Variants of a minibinder against a bacterial CoA-binding domain-containing protein

The target is a bacterial CoA-binding domain-containing protein.

Target sequence: MSDARPKVAVVGASLDRSKFGNKAVRAFVDQGWEVFPVHPKLTEIEGLRAYPNLAAIPETHLERVSLYVPPEIGIGVLDQIAAKQVDEIWLNPGTESPALLERAEALGLNVIQACSILAIGEHPGKY

Starting binder: MTIREIFRDLRRRVRRIRVSRRLLRLALRQLVRYSRELERSARRSGRGEAHYARIARNIADWHVSDLEAGGPDVDELYR

Co-folded model of the target and the binder:
Amino acid sequence: MSDARPKVAVVGASLDRSKFGNKAVRAFVDQGWEVFPVHPKLTEIEGLRAYPNLAAIPETHLERVSLYVPPEIGIGVLDQIAAKQVDEIWLNPGTESPALLERAEALGLNVIQACSILAIGEHPGKY
Amino acid sequence: MTIREIFRDLRRRVRRIRVSRRLLRLALRQLVRYSRELERSARRSGRGEAHYARIARNIADWHVSDLEAGGPDVDELYR
């Protein structure tokens, strides 16, 4: 592996360990990712600095942004994603809508509708 | 292997697993969705097909394991 860890923003990160927004943070950490939890008010999640939005993250490039917010909130996040260099946008189950997918297509974003935790080889039930 | 070949092989394996007809239909439908999504991503991204094929294999292996164990996690993942 290179000296730099792959970077992921978890939008809709949570303090509630039973929610997928928290499980994802822990799963990505276990897999060696540099994790940027995003929550509008929280400043720390699972021992990591949390950011109020994507713009606040001091990185220009992220390998992934993983969404755990309702589609009406997620559609507003897409413009923030487009302002960064994001390789993959992961829409976890329940986060997608026709309007959101249409906007993502218009912005040229690389959207993947699948579970982020499974994609990195982890099992959600472990968390 | 290509993303399409991985998911074609997976669909063959899934059809041999003894689960309810509902779980089988859900699983097969979602596997088609994943194949299409990952193929699209491979075409749009500079990361190339090998990267997305590895992702496809991770997702596929879990789905087979979950179905072999009786399948309730498949329903929860896709609700």

All structures and binding outcomes described here are computed predictions, and none has been measured experimentally.

Predicted affinity for the His51Gln/Trp62Gln mutant goes down relative to the starting design. Both changes replace aromatic rings on binder helix 3 with flexible amides. Neither design is placed reliably on the target, so contacts cannot explain the decline, and the starting design remains the running best.

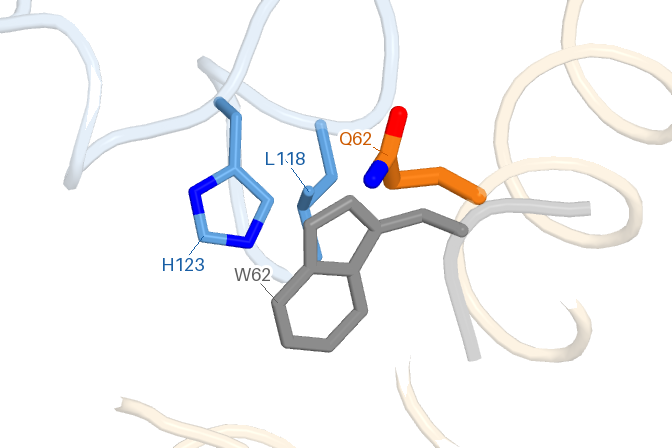
Trp62Gln, with the old side chain in gray, the new one in orange, and target Leu118 and His123 in blue. In every panel, a dashed line is a polar contact in that particular model; the text goes by what most predictions agree on, which may be fewer bonds.

Carrying His51Arg and Asn58Phe, the binder is predicted to bind less well than the running best. Helix 3 gains a positive charge and a hydrophobic ring, but the binding mode stays uncertain and neither change can be singled out.

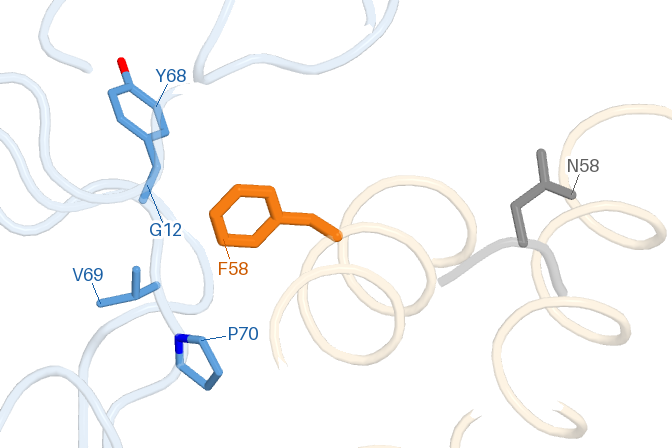
Asn58Phe, with the old binder overlaid on the new pose, beside target Gly12, Tyr68, Val69 and Pro70.

The Ser41Leu mutant is modelled as a roughly equivalent binder. Exchanging a hydroxyl for a larger aliphatic group on helix 2 leaves the complex poorly defined, and the change is not kept.

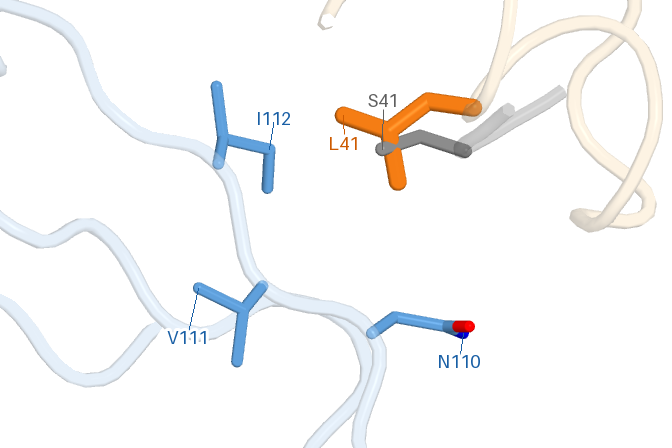
Ser41Leu with target Asn110, Val111 and Ile112.

Predicted affinity for the Trp62Phe/Asp73Tyr mutant goes up sharply, and the binder now takes a well-defined position. Phe62 on helix 3 rests against target Leu118, His123 and Pro124, while Tyr73 on helix 4 lies against target His123 and Gly125. The smaller ring at 62 may fit this patch better, and tyrosine offers a flat face that aspartate lacks, but their contributions cannot be separated. Both changes enter the running best.

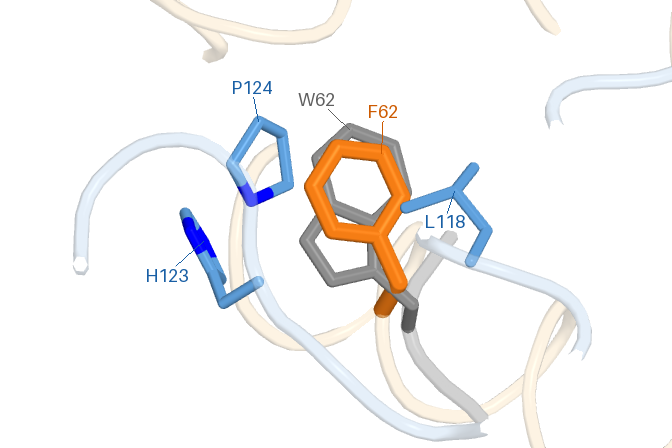
Trp62Phe with target Leu118, His123 and Pro124.

With Glu76Ser, the binder is essentially unchanged in predicted binding. Glu76 on helix 4 leans on target Phe20, whereas serine finds no lasting partner. Binder Leu77 also parts from target Cys115, and binder Tyr78 from target Pro93, suggesting that these particular contacts are dispensable. The running best keeps Glu76.

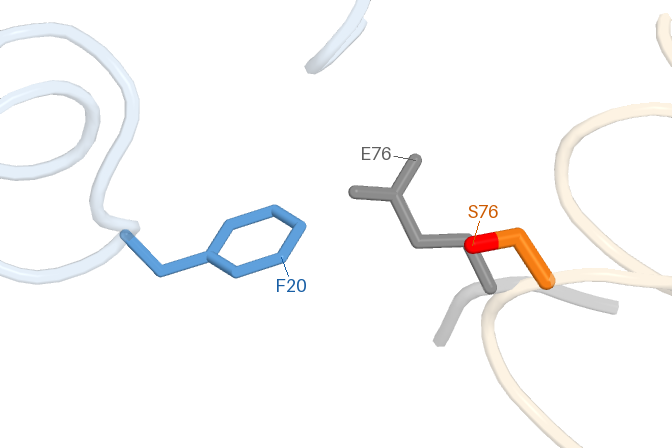
Glu76Ser with target Phe20.

The Tyr34Ala mutant is predicted to be a much better binder and becomes the running best. Tyr34 on helix 2 touches target Ala114, while alanine makes no persistent contact, and binder Arg33 loses a hydrogen bond to target Gln113. These losses do not explain the gain. One possibility is that the bulky ring keeps helix 2 from settling against the target.

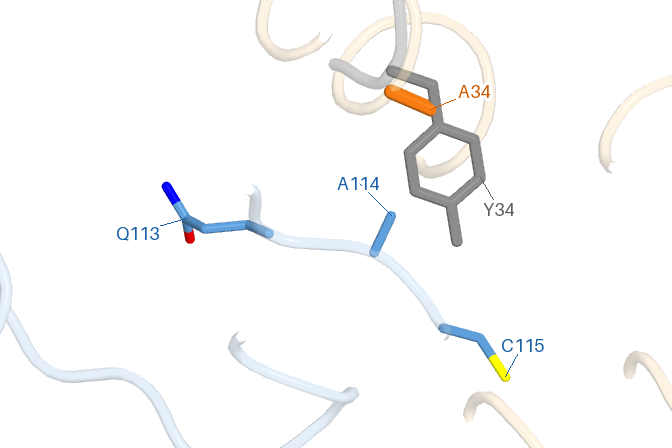
Tyr34Ala with target Gln113, Ala114 and Cys115.

Computed affinity for the Arg33Trp mutant falls steeply. Arg33 on helix 2 forms a salt bridge with target Glu96 and lies along target Gln113. Tryptophan keeps only the latter contact, and a new salt bridge between binder Arg47 and target Asp87 does not compensate. The large, rigid indole may be hard to accommodate beside these polar residues.

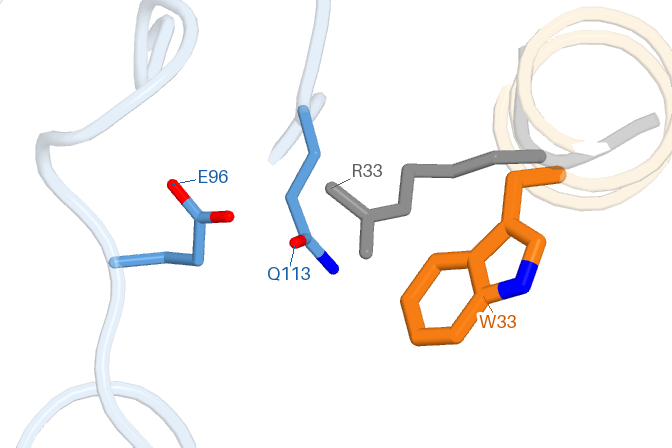
Arg33Trp with target Glu96 and Gln113.

Carrying Arg33His, the binder is expected to bind about as well as the running best, which retains arginine. Histidine also touches target Gln113 and forgoes the salt bridge, so the tryptophan penalty probably reflects bulk more than lost charge. Elsewhere, binder Leu38 replaces Ser41 against target Ile112, and binder Leu77 leaves target Leu118.

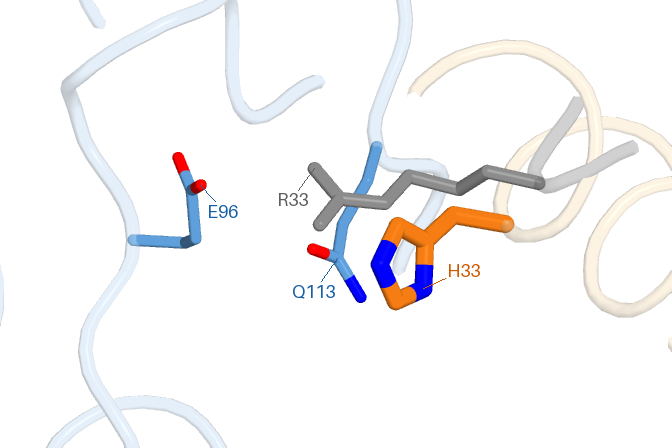
Arg33His with target Glu96 and Gln113.

The Tyr52Gly/Phe62Ile mutant is modelled as a far weaker binder. Tyr52 on helix 3 rests on target Glu88 and hydrogen bonds to both it and Asn110. Glycine loses all of this and may loosen the helix. Ile62 keeps target Leu118 and His123 but exchanges Pro124 for Gly121 and Glu122. New links from binder Asp66 to target His123 and from binder Arg47 to target Asp87 do not offset the decline, which could stem from either change.

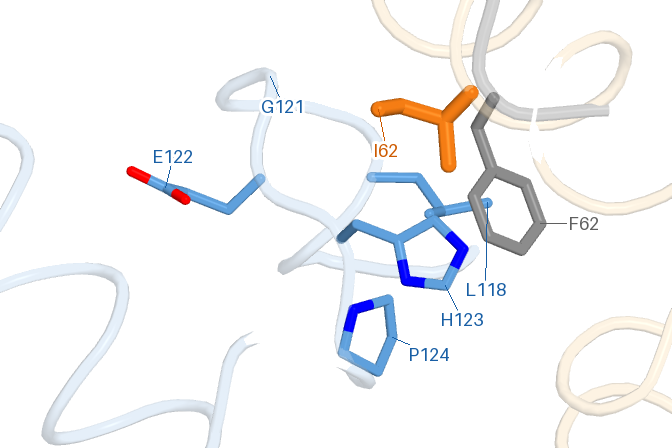
Phe62Ile with target Leu118, Gly121, Glu122, His123 and Pro124.

Predicted affinity for the Tyr52Leu mutant drops markedly. Leucine only grazes target Glu88 and cannot reproduce the tyrosine's hydrogen bonds to it and Asn110. Binder Arg47 again pairs with target Asp87, and binder Leu77 loses target Leu118. Since leucine suits a helix well, the result suggests that this polar site needs the reach and hydroxyl of tyrosine.

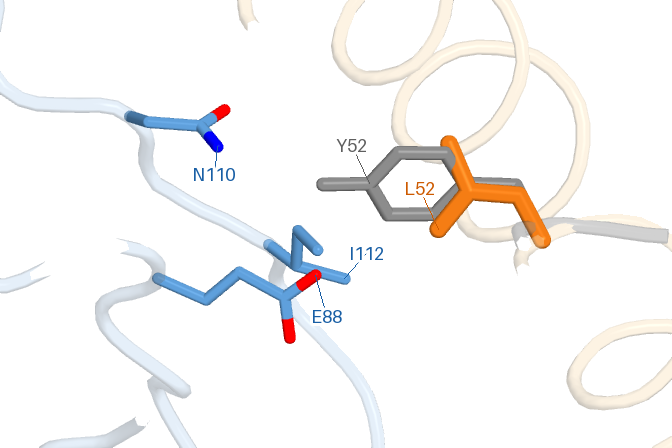
Tyr52Leu with target Glu88, Asn110 and Ile112.

With Ser41Leu, now on the current running best, predicted binding stays about level. Ser41 hydrogen bonds to target Asn110 and touches Ile112, while leucine packs against both, perhaps making up for the lost bond. Binder Leu77 separates from target Leu118. The change is not carried forward.

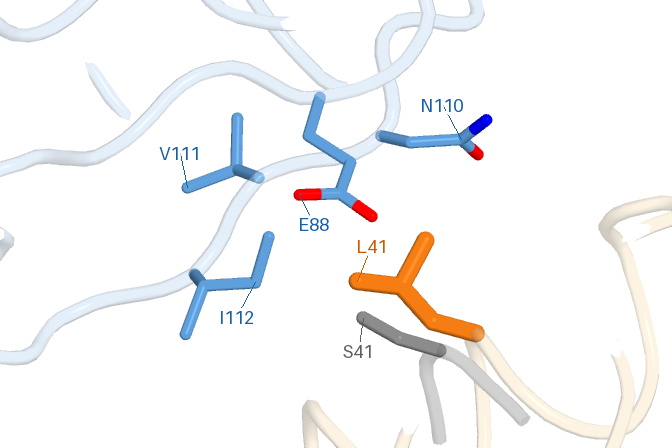
Ser41Leu with target Glu88, Asn110, Val111 and Ile112.

The Tyr52Phe/Asp66Gln mutant is computed to be a severely impaired binder, with no reliable placement on the target. Phenylalanine lacks the hydroxyl that links Tyr52 to target Glu88 and Asn110, whereas Asp66 on helix 3 only brushes target His123. The missing hydroxyl is the likelier cause, consistent with the other replacements at 52, although this pair does not isolate it.

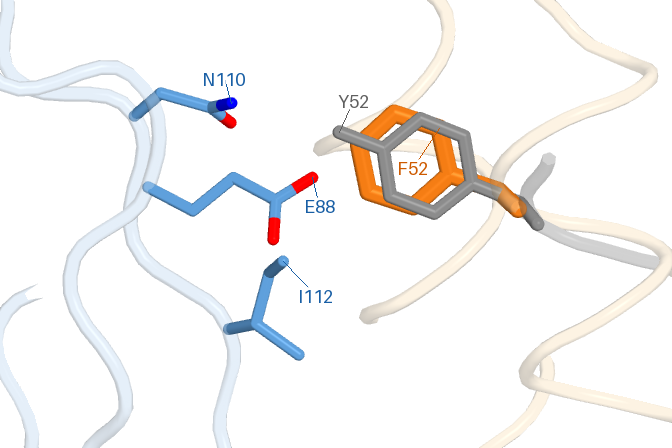
Tyr52Phe with target Glu88, Asn110 and Ile112.

Modelled affinity for the His51Tyr/Tyr78Met mutant goes down substantially. His51 on helix 3 hydrogen bonds to target Glu88, and the longer tyrosine bonds to target Arg64 instead. On helix 4, methionine gives up the ring's contact with target Pro93, binder Tyr73 shifts from target His123 and Gly125 to Leu118, and binder Leu77 leaves target Phe20. This rearrangement may outweigh new contacts from binder Leu38 and Arg47 to target Ile112 and Asp87, respectively. Either change could be responsible.

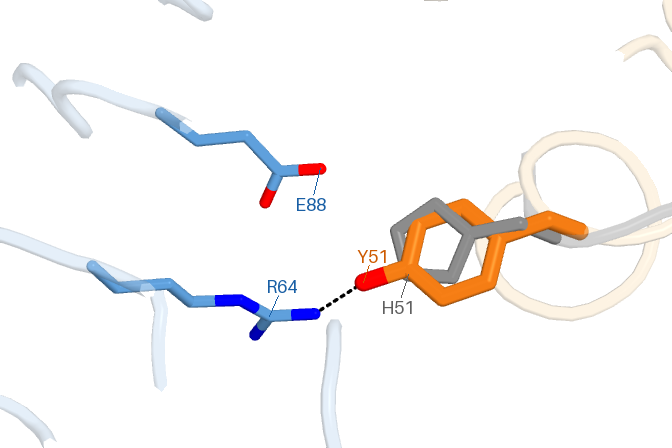
His51Tyr with target Arg64 and Glu88.

Carrying Arg33Trp and His63Tyr, the binder is greatly weakened in predicted binding. Trp33 again keeps target Gln113 and loses Glu96. On helix 3, Tyr63 sits against target Leu118, which histidine scarcely reaches, but binder Tyr73 loses target His123 and Gly125, and binder Glu76 loses target Phe20. Arg33Trp alone is already very costly, so the effect of His63Tyr remains unclear.

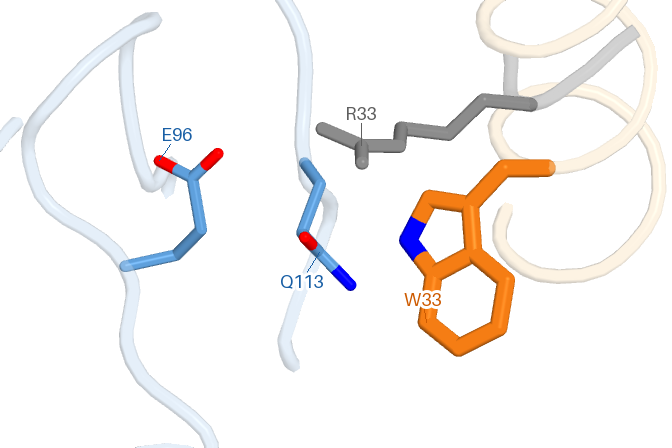
Arg33Trp in the double mutant, with target Glu96 and Gln113.

The Leu77Phe mutant is predicted to be a much poorer binder. Leu77 on helix 4 nestles among target Phe20, Pro93, Cys115 and Leu118, of which phenylalanine retains only Phe20. Binder Tyr73 also comes away from target His123 and Gly125, suggesting that the ring fits this hydrophobic site badly and displaces the helix. On helix 2, Arg33 gains a hydrogen bond to target Gln113, and Leu38 replaces Ser41 against target Ile112.

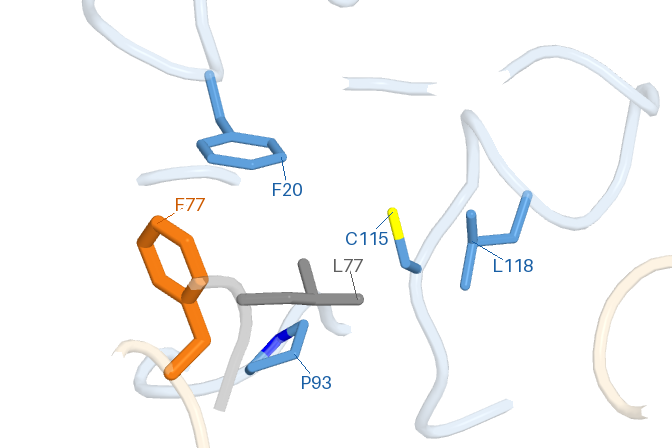
Leu77Phe with target Phe20, Pro93, Cys115 and Leu118.

Predicted affinity for the Glu37Ser mutant goes up, and it becomes the running best. Glu37 on helix 2 lies against target Gln113 and hydrogen bonds to its side chain and backbone. Serine keeps the backbone bond and packs against target Ile112, as binder Leu38 now does too. Binder Ala34 gains a backbone-to-backbone hydrogen bond with target Gln113, while binder Leu77 loses target Leu118. The shorter side chain plausibly lets helix 2 approach the target strand more closely.

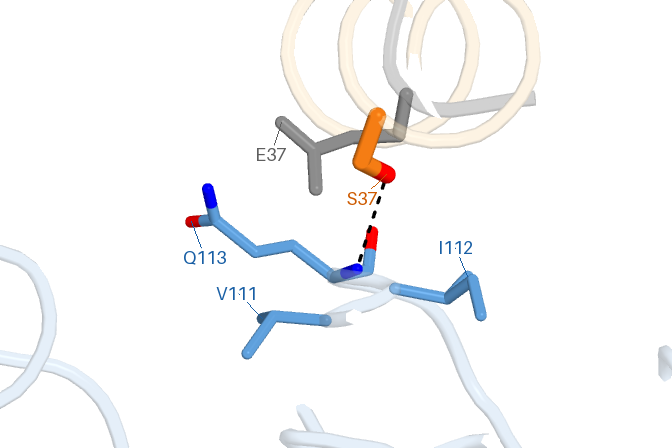
Glu37Ser with target Val111, Ile112 and Gln113.

The best design overall carries Tyr34Ala, Glu37Ser, Trp62Phe and Asp73Tyr. Its interface is modelled with confidence, and it is predicted to bind far better than the starting design.

Final binder: MTIREIFRDLRRRVRRIRVSRRLLRLALRQLVRASRSLERSARRSGRGEAHYARIARNIADFHVSDLEAGGPYVDELYR

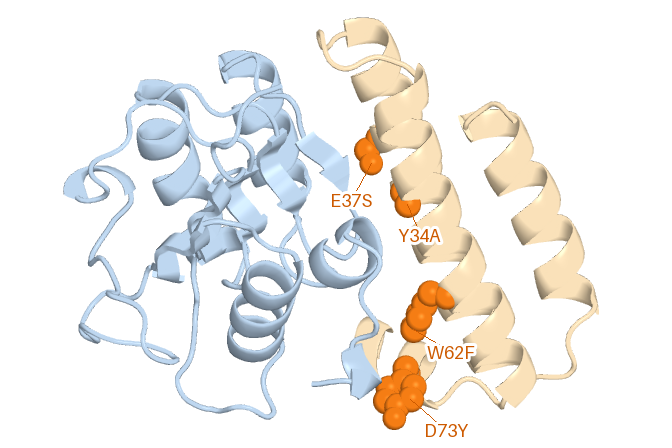
The final complex, with the target in pale blue, the binder in pale orange and the side chains that differ from the start as orange spheres.

The predictions favor small side chains where binder helix 2 meets target Ile112 and Gln113, namely alanine at 34 and serine at 37. Around them, binder Arg33 pairs with target Glu96, and binder Arg40 and Arg44 with target Glu105, although histidine is tolerated at 33, as is leucine at 41. On helix 3 they favor tyrosine at 52, bonding to target Glu88 and Asn110, with binder His51 also engaging Glu88. Binder Ile55 covers target Trp90 and Ala119, and binder Asn58 bonds to the Ala119 backbone.

Around target His123, the predictions favor Phe62 and Tyr73 as a pair, together with leucine at 77 against target Phe20, Pro93 and Cys115. They disfavor tryptophan at 33, tyrosine at 34, phenylalanine at 77 and removal of the hydrogen-bonding side chain at 52. Mutants that pull binder Tyr73 off target His123 and Gly125 all have much weaker predicted binding, as do those that gain the salt bridge to target Asp87, so an added contact is not in itself a sign of a better fit.